# A nanobody against a DUF3168 domain-containing protein

Target, a DUF3168 domain-containing protein from Alphaproteobacteria: MRELSGDATSVLLRALGRRLGAAEWRIENLASDEWASVTFTGARHAVTLILGGADAAANADRFLDGLEAAEFRLRGHILADIALVQREDGMESVRLRIEALTVEES

Starting nanobody, numbered sequentially along its chain: QVQLQESGGGLVQAGGSLRLSCAASGRDFRILLMGWYRQAPGKERELVATILDDALFNYADSVRGRFTIARDNAKNTVYLQMNSLNPEDTAVYYCNAIIRDFVRGRVNNYWGQGTQVTVSS

Predicted starting complex, target first:
């Protein structure tokens, strides 16, 4: 079964969860679209995170610090790109729209 | 097509315990994330806990140390053990799951109907 190594969305969510640590967070929206080229098979992901609690802004800063250079270990996949697309700060929450590109290891 | 069904709510005295269950049923799906949210009268729905797998948990600060989330992947079921309950825990508790639907090839949020938890002083 190709699903035995885990799908790209599952491994990405696990990596994001590890980076968020003990922060209060939830997923507002998640979309993953699979793609293939002659050379690569992968997925494009759009994730909207809501960070909550009194420390939401500080936790967002910590999550975003070095995000594009972070080493993510995605079993069976490679993180080709990850970036913050949009940040909206609320009274006691921060909304982060993250986009990522994953590639299956062959 | 995928349905979530909560159970285990009820009336309990302050200091007591309850265990909530939520089972996912349907065909051709994979659960990516499961969790519990709650909504008290006049308030917005808030996070209680989420679980990605047996090693990755996320709790609201208000329940940390009192509530424990667990997941049984073979049964597509998530549990919430609620200990040291107080009246401020009174709410409707909703199961949530982020699920890959292989029929449509999409990932969606799914919500249960909710189960009432009432904690009397």
């Amino acid at each position: 079964m190709r699903e035995l190594s885990g799908d790209a969305t599952s491994v990405l969510l696990r990596a994001l969860g590890r980076r968020l640590g003990a922060a209060e967070w939830r997923i507002e929206n998640l979309a993953s679209d699979e793609w293939a080229s002659v050379t690569f098979t992968g997925a494009r992901h759009a994730v909207t995170l809501i960070l909550g609690g009194a420390d939401a802004a500080a936790n967002a800063d910590r999550f975003l610090d070095g995000l594009e250079a972070a080493e993510f270990r995605l079993r069976g996949h490679i993180l080709a790109d990850i970036a913050l697309v949009q940040r909206e700060d609320g009274m006691e929450s921060v909304r982060l729209r993250i986009e990522a590109l994953t590639v299956e290891e062959s | 097509q995928v349905q979530l069904q909560e159970s285990g709510g009820g009336l309990v005295q302050a200091g007591g315990s309850l265990r909530l269950s939520c089972a996912a049923s349907g065909r051709d799906f994979r659960i990516l994330l499961m969790g519990w949210y709650r909504q008290a009268p006049g308030k917005e729905r808030e996070l209680v806990a989420t679980i990605l797998d047996d090693a990755l948990f996320n709790y609201a600060d208000s329940v940390r140390g009192r509530f424990t989330i667990a997941r049984d992947n073979a049964k597509n079921t998530v549990y919430l053990q609620m200990n040291s309950l107080n009246p401020e825990d009174t709410a409707v508790y909703y199961c949530n799951a982020i699920i890959r639907d292989f029929v449509r090839g999409r990932v969606n949020n799914y919500w249960g109907q909710g189960t009432q938890v009432t904690v009397s002083s």

All structures and changes in binding described here were predicted, and none was measured.

## L33K+L52A+L56A+V107P

L33K+L52A+L56A+V107P was predicted to weaken binding greatly, so the starting nanobody remained the working design. Its CDR2 had packed L52 against target L13 and W25, and L56 against target R14 and R18. Binder V107, in CDR3, had rested on target L30, while L33, in CDR1, had grazed target I27. The variant could not be placed reliably. Shortening two leucines and bringing a charge near hydrophobic surface may both have cost it, but no mutation could be singled out.

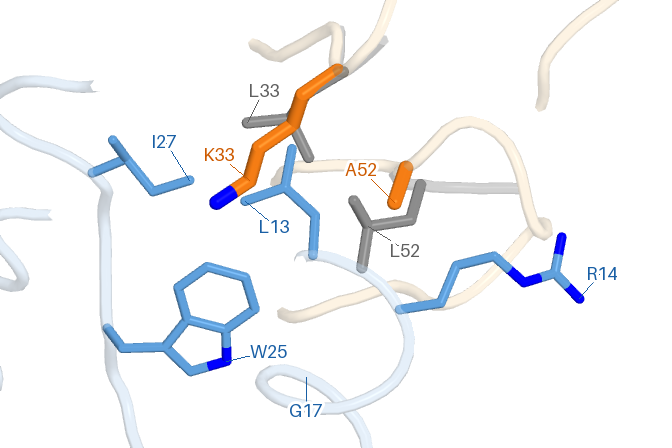
L52A and L33K near target L13, W25 and I27, with the variant laid onto the earlier pose, old side chains gray, new ones orange and target residues blue. The close-ups each come from a single predicted structure, whose polar contacts are dashed; a bond that most other predictions lack is treated as absent in the text.

## L52V+R100Q

With L52V+R100Q, computed binding stayed about level, and the pair was not kept. The shorter binder V52 only brushed target L13, R14 and W25. In CDR3, R100 had formed a salt bridge with target D7 and a hydrogen bond with T9, whereas Q100 lay lightly against target E3, S5 and G6. New contacts may have compensated: binder L56 packed on target G17, and binder R64 hydrogen-bonded to the backbone of target A22.

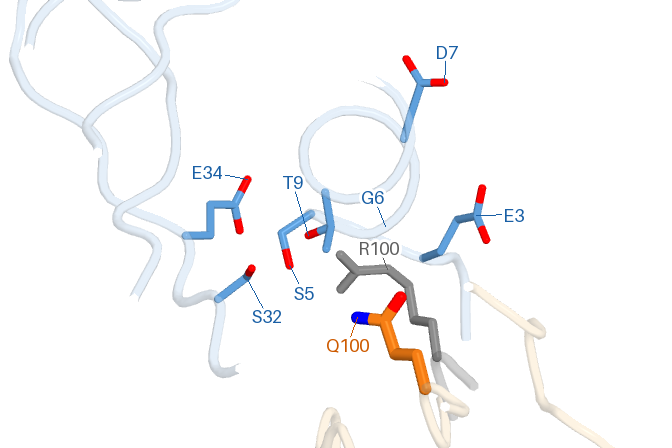
R100Q with target E3, S5, G6, D7 and T9.

## L32Q

The L32Q variant was expected to be a weaker binder and was dropped. Binder L32, in CDR1, had packed on T9 in the target's helix, and with glutamine there was no dependable pose. A polar amide was probably a poor substitute for leucine against the threonine's methyl group.

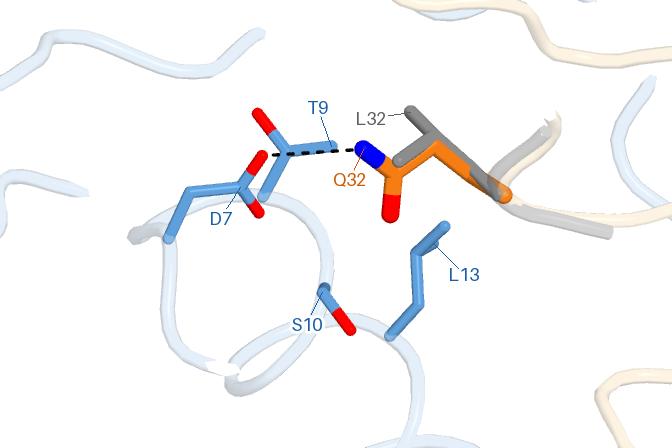
L32Q with target D7, T9, S10 and L13.

## I98P

I98P sent computed binding down, leaving the working design unchanged. Binder I98, in CDR3, had met target I27, a hydrophobic strand residue. Proline has less reach, restricts the backbone and lacks an amide hydrogen, so it may have disturbed both packing and loop shape. The variant's pose was too uncertain to tell.

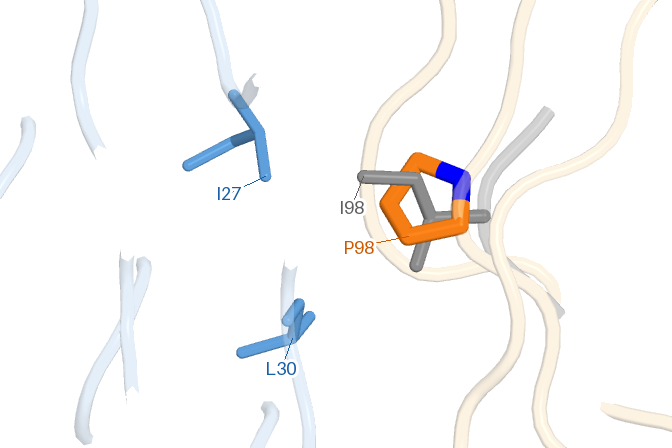
I98P with target I27 and L30.

## N58R

The modelled interaction got much weaker with N58R, which was discarded. Binder N58, in CDR2, had packed on target W25 and hydrogen-bonded to its backbone. No trustworthy complex emerged with arginine. A site so close to the target's main chain plausibly had no room for a long, charged side chain.

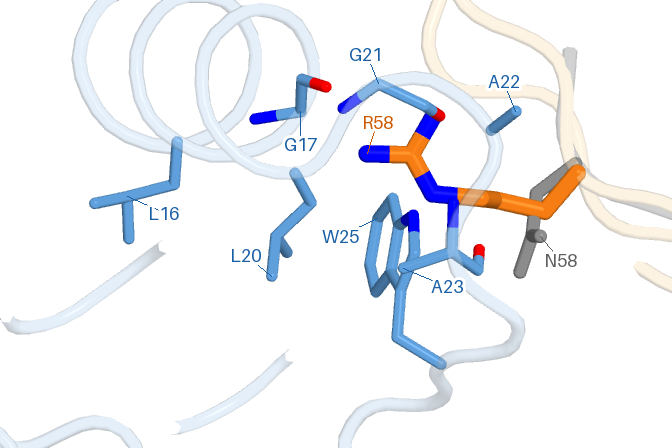
N58R, laid onto the earlier design's pose, near target A22, A23 and W25.

## L52Y+L56Y

L52Y+L56Y was expected to make a far weaker binder and was not retained. The two binder leucines had covered target L13, W25, R14 and R18, where the helix meets a strand. With tyrosines, the nanobody found no convincing placement. Rigid aromatic rings may have been too bulky for this surface, though either mutation alone could have been responsible.

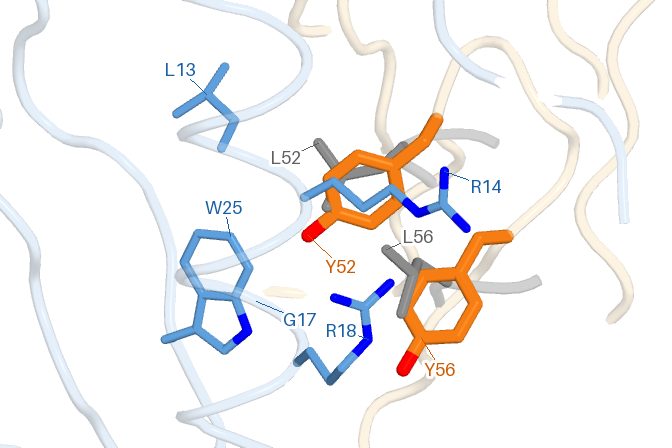
L52Y+L56Y with target L13, R14, G17, R18 and W25.

## N58S

N58S was predicted to strengthen binding greatly, and the variant became the working design. Like asparagine, binder S58 packed on target W25 and hydrogen-bonded to its backbone. The gains appeared nearby, as binder L33 settled on target I27, binder T50 on target W25 and binder L56 on target G17. Serine apparently preserved the hydrogen bond while letting the surfaces fit more closely, a reading consistent with the arginine result.

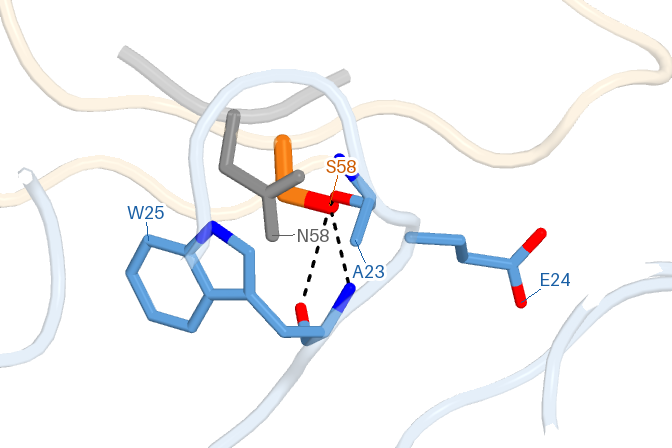
N58S with target A23, E24 and W25.

## Y59K+I98D

Computed binding went down steeply with Y59K+I98D, so the N58S design stood. In CDR2, binder position 59 made only glancing contact with target E24 as either residue. Binder I98 had packed on target I27 and L30, but D98 kept only L30. Binder L56 also left target G17, and binder N109 lost a hydrogen bond to the backbone of target E28. A carboxylate against hydrophobic side chains was the likelier cause, although it was not tested alone.

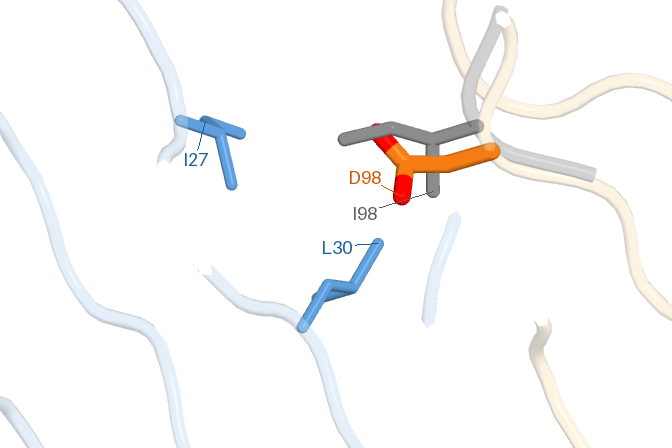
I98D with target I27 and L30.

## R100Y+F102L

R100Y+F102L made the modelled interaction stronger, and both CDR3 mutations were carried forward. In the working design, binder R100 had merely packed on target G6, without its original salt bridge. Y100 spread across target R2, S5 and G6, and binder L102 reached target E3, where F102 had made no lasting contact. Binder R30 gained packing on target G6, while N109 lost its hydrogen bond to the target's E28 backbone. Broader coverage of the target's N-terminal segment may explain the gain, which belonged to the pair.

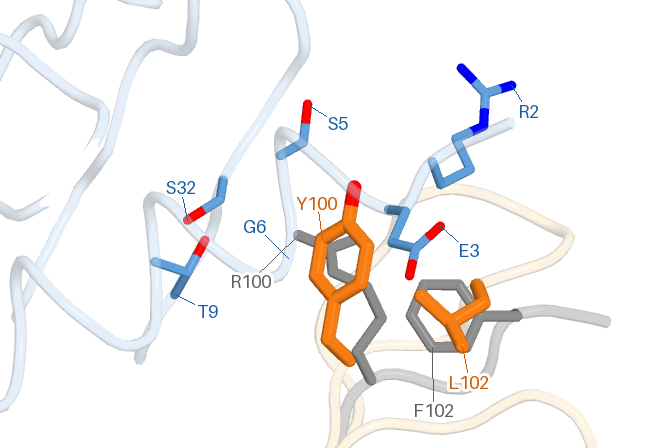
R100Y+F102L with target R2, E3, S5 and G6.

## L33V+F57A+R104T+V107I

The L33V+F57A+R104T+V107I variant was expected to be a stronger binder and took over as the working design. Binder I107, slightly longer than valine, kept target L30 and added A31. The other sites gained little directly. Binder V33 only skimmed target L13 and I27, where leucine had packed on W25 and I27. Binder position 57, in CDR2, remained marginal to target W25, and binder T104, in CDR3, gave up a backbone hydrogen bond with target R2.

Elsewhere, binder R30 and D53 both gained hydrogen bonds to target S10, and binder T50 packed on target R26, although R30 lost packing on target D7. The smaller side chains may have let the loops reseat, but individual contributions were unresolved.

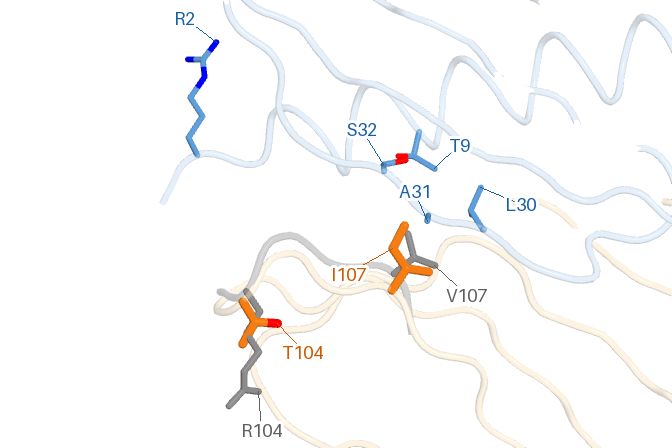
V107I and R104T with target R2, L30, A31 and S32.

## Y100F+I107L

Y100F+I107L left predicted binding essentially unchanged and was not adopted. Binder Y100 had packed on target S5 and G6 and hydrogen-bonded to S5. F100, lacking the hydroxyl, lost that bond but packed on target R2 as well. Binder L107 covered target L30 and A31 as isoleucine had, suggesting that either branching pattern suited this patch.

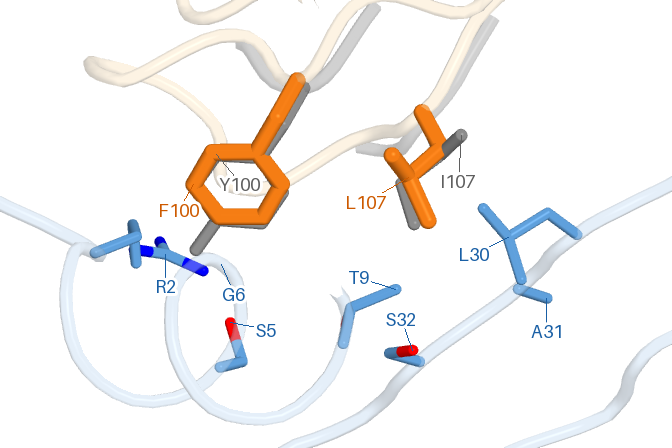
Y100F+I107L with target R2, S5, G6, L30 and A31.

## L56N

The modelled interaction held steady with L56N, and leucine was retained. Binder L56 had packed on target G17 and R18, whereas N56 hydrogen-bonded to the backbone of G17. Binder D54 lost its salt bridge with target R18. Glycine leaves a helix backbone accessible, so a polar contact there may have offset the losses.

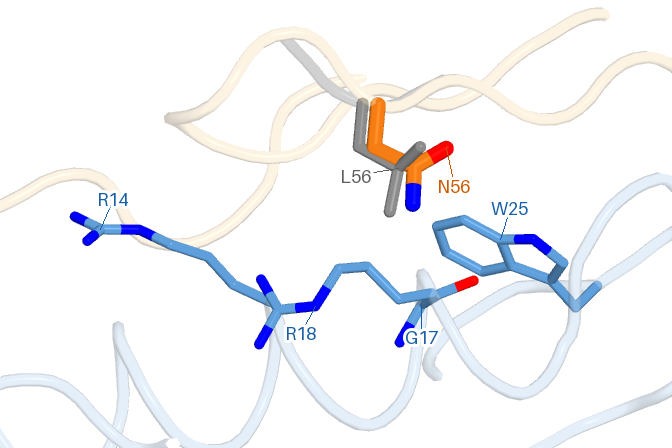
L56N with target R14, G17 and R18.

## Y100R

Y100R, which restored the starting residue, made no appreciable difference to computed binding and was not kept. Binder R100 traded tyrosine's contacts with target S5 and G6 for a salt bridge with D7 and a hydrogen bond with T9. Meanwhile, binder R30 lost its hydrogen bond to target S10, and binder L32 its packing on target T9. The exchange seemed to balance, and it cautioned against crediting tyrosine alone for the earlier gain.

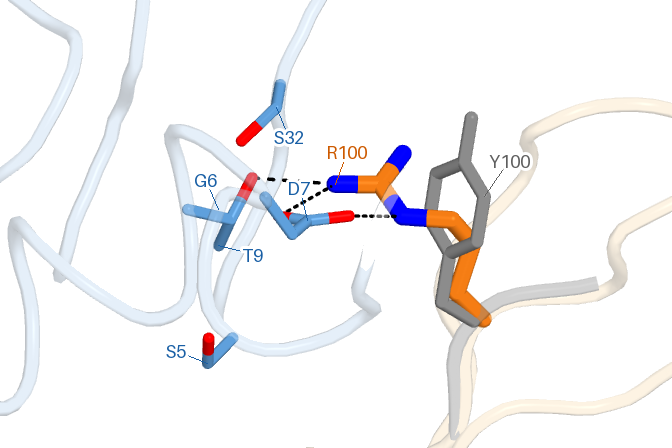
Y100R with target S5, G6, D7 and T9.

## Y100I

The Y100I variant was expected to bind about as well as the working design, which stayed in place. Binder I100 packed on target S5 and G6 without tyrosine's hydrogen bond to S5. Neither the ring nor its hydroxyl appeared necessary.

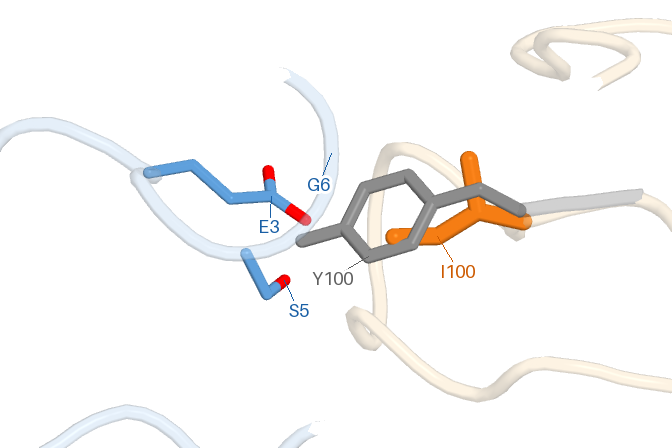
Y100I with target E3, S5 and G6.

## Y100H

Y100H was predicted to leave binding much as it was and was passed over. Binder H100 made only faint contact with target S5 and G6, and binder R30 lost its hydrogen bond to target S10. Nothing in the contacts made up for these losses, so they may have mattered little.

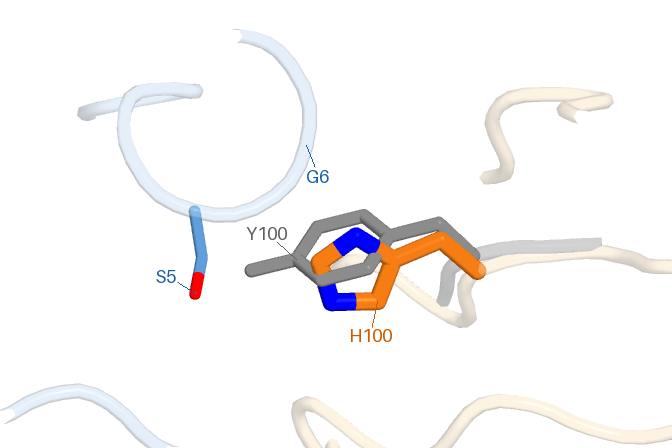
Y100H with target S5 and G6.

## Y100R+I107P

Computed binding went neither up nor down appreciably with Y100R+I107P, and the working design was retained. Binder R100 exchanged target S5 and G6 for a salt bridge with D7 and hydrogen bonds with T9 and S32. Binder P107 still packed on target L30 but lost A31. Binder L47, in the framework, gained contact with target E24, while binder R30 lost its bond to target S10. Proline was tolerated here, hinting that it had not been the main liability in the first variant, though the background differed.

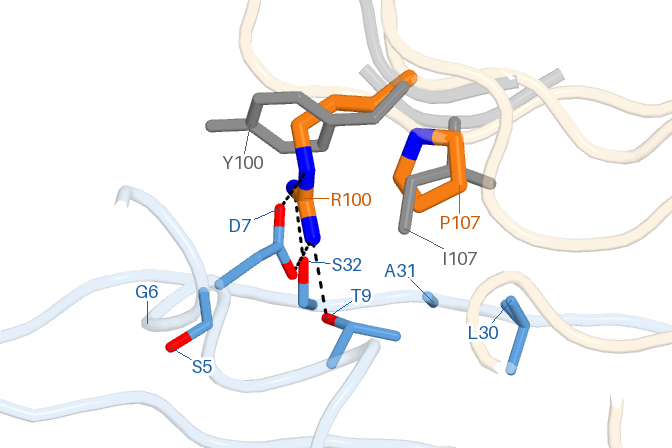
Y100R+I107P with target D7, T9, L30, A31 and S32.

## I31V+Y100W

I31V+Y100W gave a modelled interaction of similar strength and was set aside. Binder position 31, in CDR1, had no persistent target contact with either side chain. The large W100 ring covered target R2, E3, S5 and G6 but lacked tyrosine's hydrogen bond. Binder L32 lost its packing on target T9, and binder D54 its salt bridge with target R18, perhaps cancelling any benefit of the wider coverage.

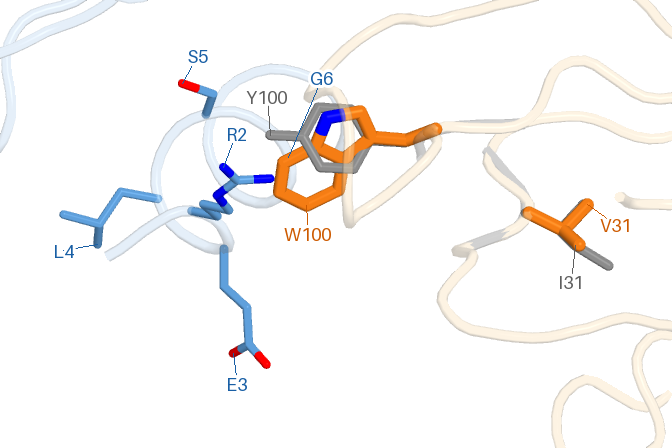
Y100W and I31V with target R2, E3, S5 and G6.

## V103T

V103T had no clear effect on predicted binding and was not carried forward. Neither valine nor threonine at this CDR3 position touched the target consistently, so the added hydroxyl presumably met only solvent.

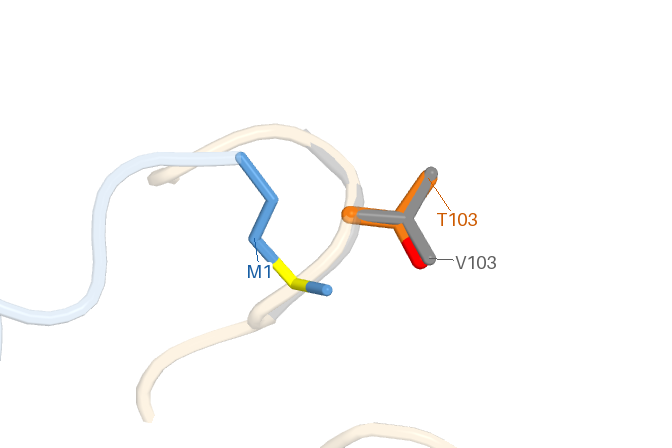
V103T with target M1.

## The final design

The best design carried L33V+F57A+N58S+R100Y+F102L+R104T+V107I. It was expected to be a far stronger binder than the starting nanobody, and its interface was modelled with confidence.

Final sequence: QVQLQESGGGLVQAGGSLRLSCAASGRDFRILVMGWYRQAPGKERELVATILDDALASYADSVRGRFTIARDNAKNTVYLQMNSLNPEDTAVYYCNAIIYDLVTGRINNYWGQGTQVTVSS

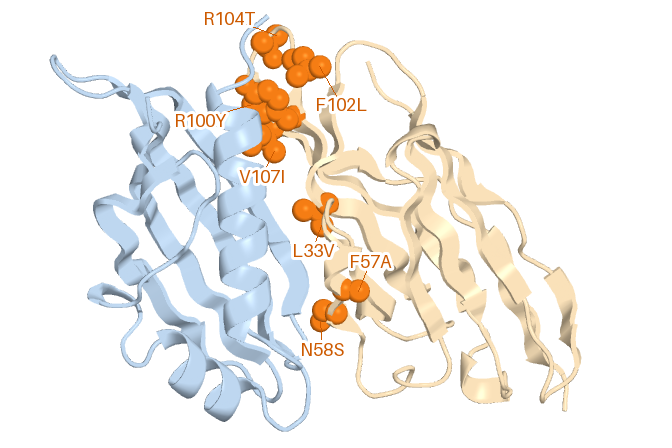
The final complex, with the target pale blue, the binder pale orange and side chains that differ from the start as orange spheres.

## What the target wants from a binder

The predictions favored a close fit around target W25. The clearest preference was for a small hydrogen-bonding residue at binder position 58, where serine reached the backbone of target A23 and W25. Binder T50 and L52 packed on W25 too, with L52 also covering target L13 and framework Y37 and L47 resting on target R26.

Aliphatic side chains were favored at binder position 32, against target T9 and S10, and at position 98, against target I27 and L30. Binder position 107 accepted isoleucine, leucine or proline over target L30. Along the target's helix, binder D53 and D54 paired with R14 and R18, and binder R30 paired with target E3 and D7, although these binder residues were never mutated. Binder position 56 took leucine or asparagine. Near the target's N-terminus, binder L102 packed on E3, while position 100 tolerated aromatic, aliphatic and charged residues alike.

The predictions argued against arginine at binder position 58, glutamine at 32 and proline at 98. Less directly, because they came in combinations, they disfavored aspartate at 98, lysine at 33, and paired alanines or tyrosines at 52 and 56.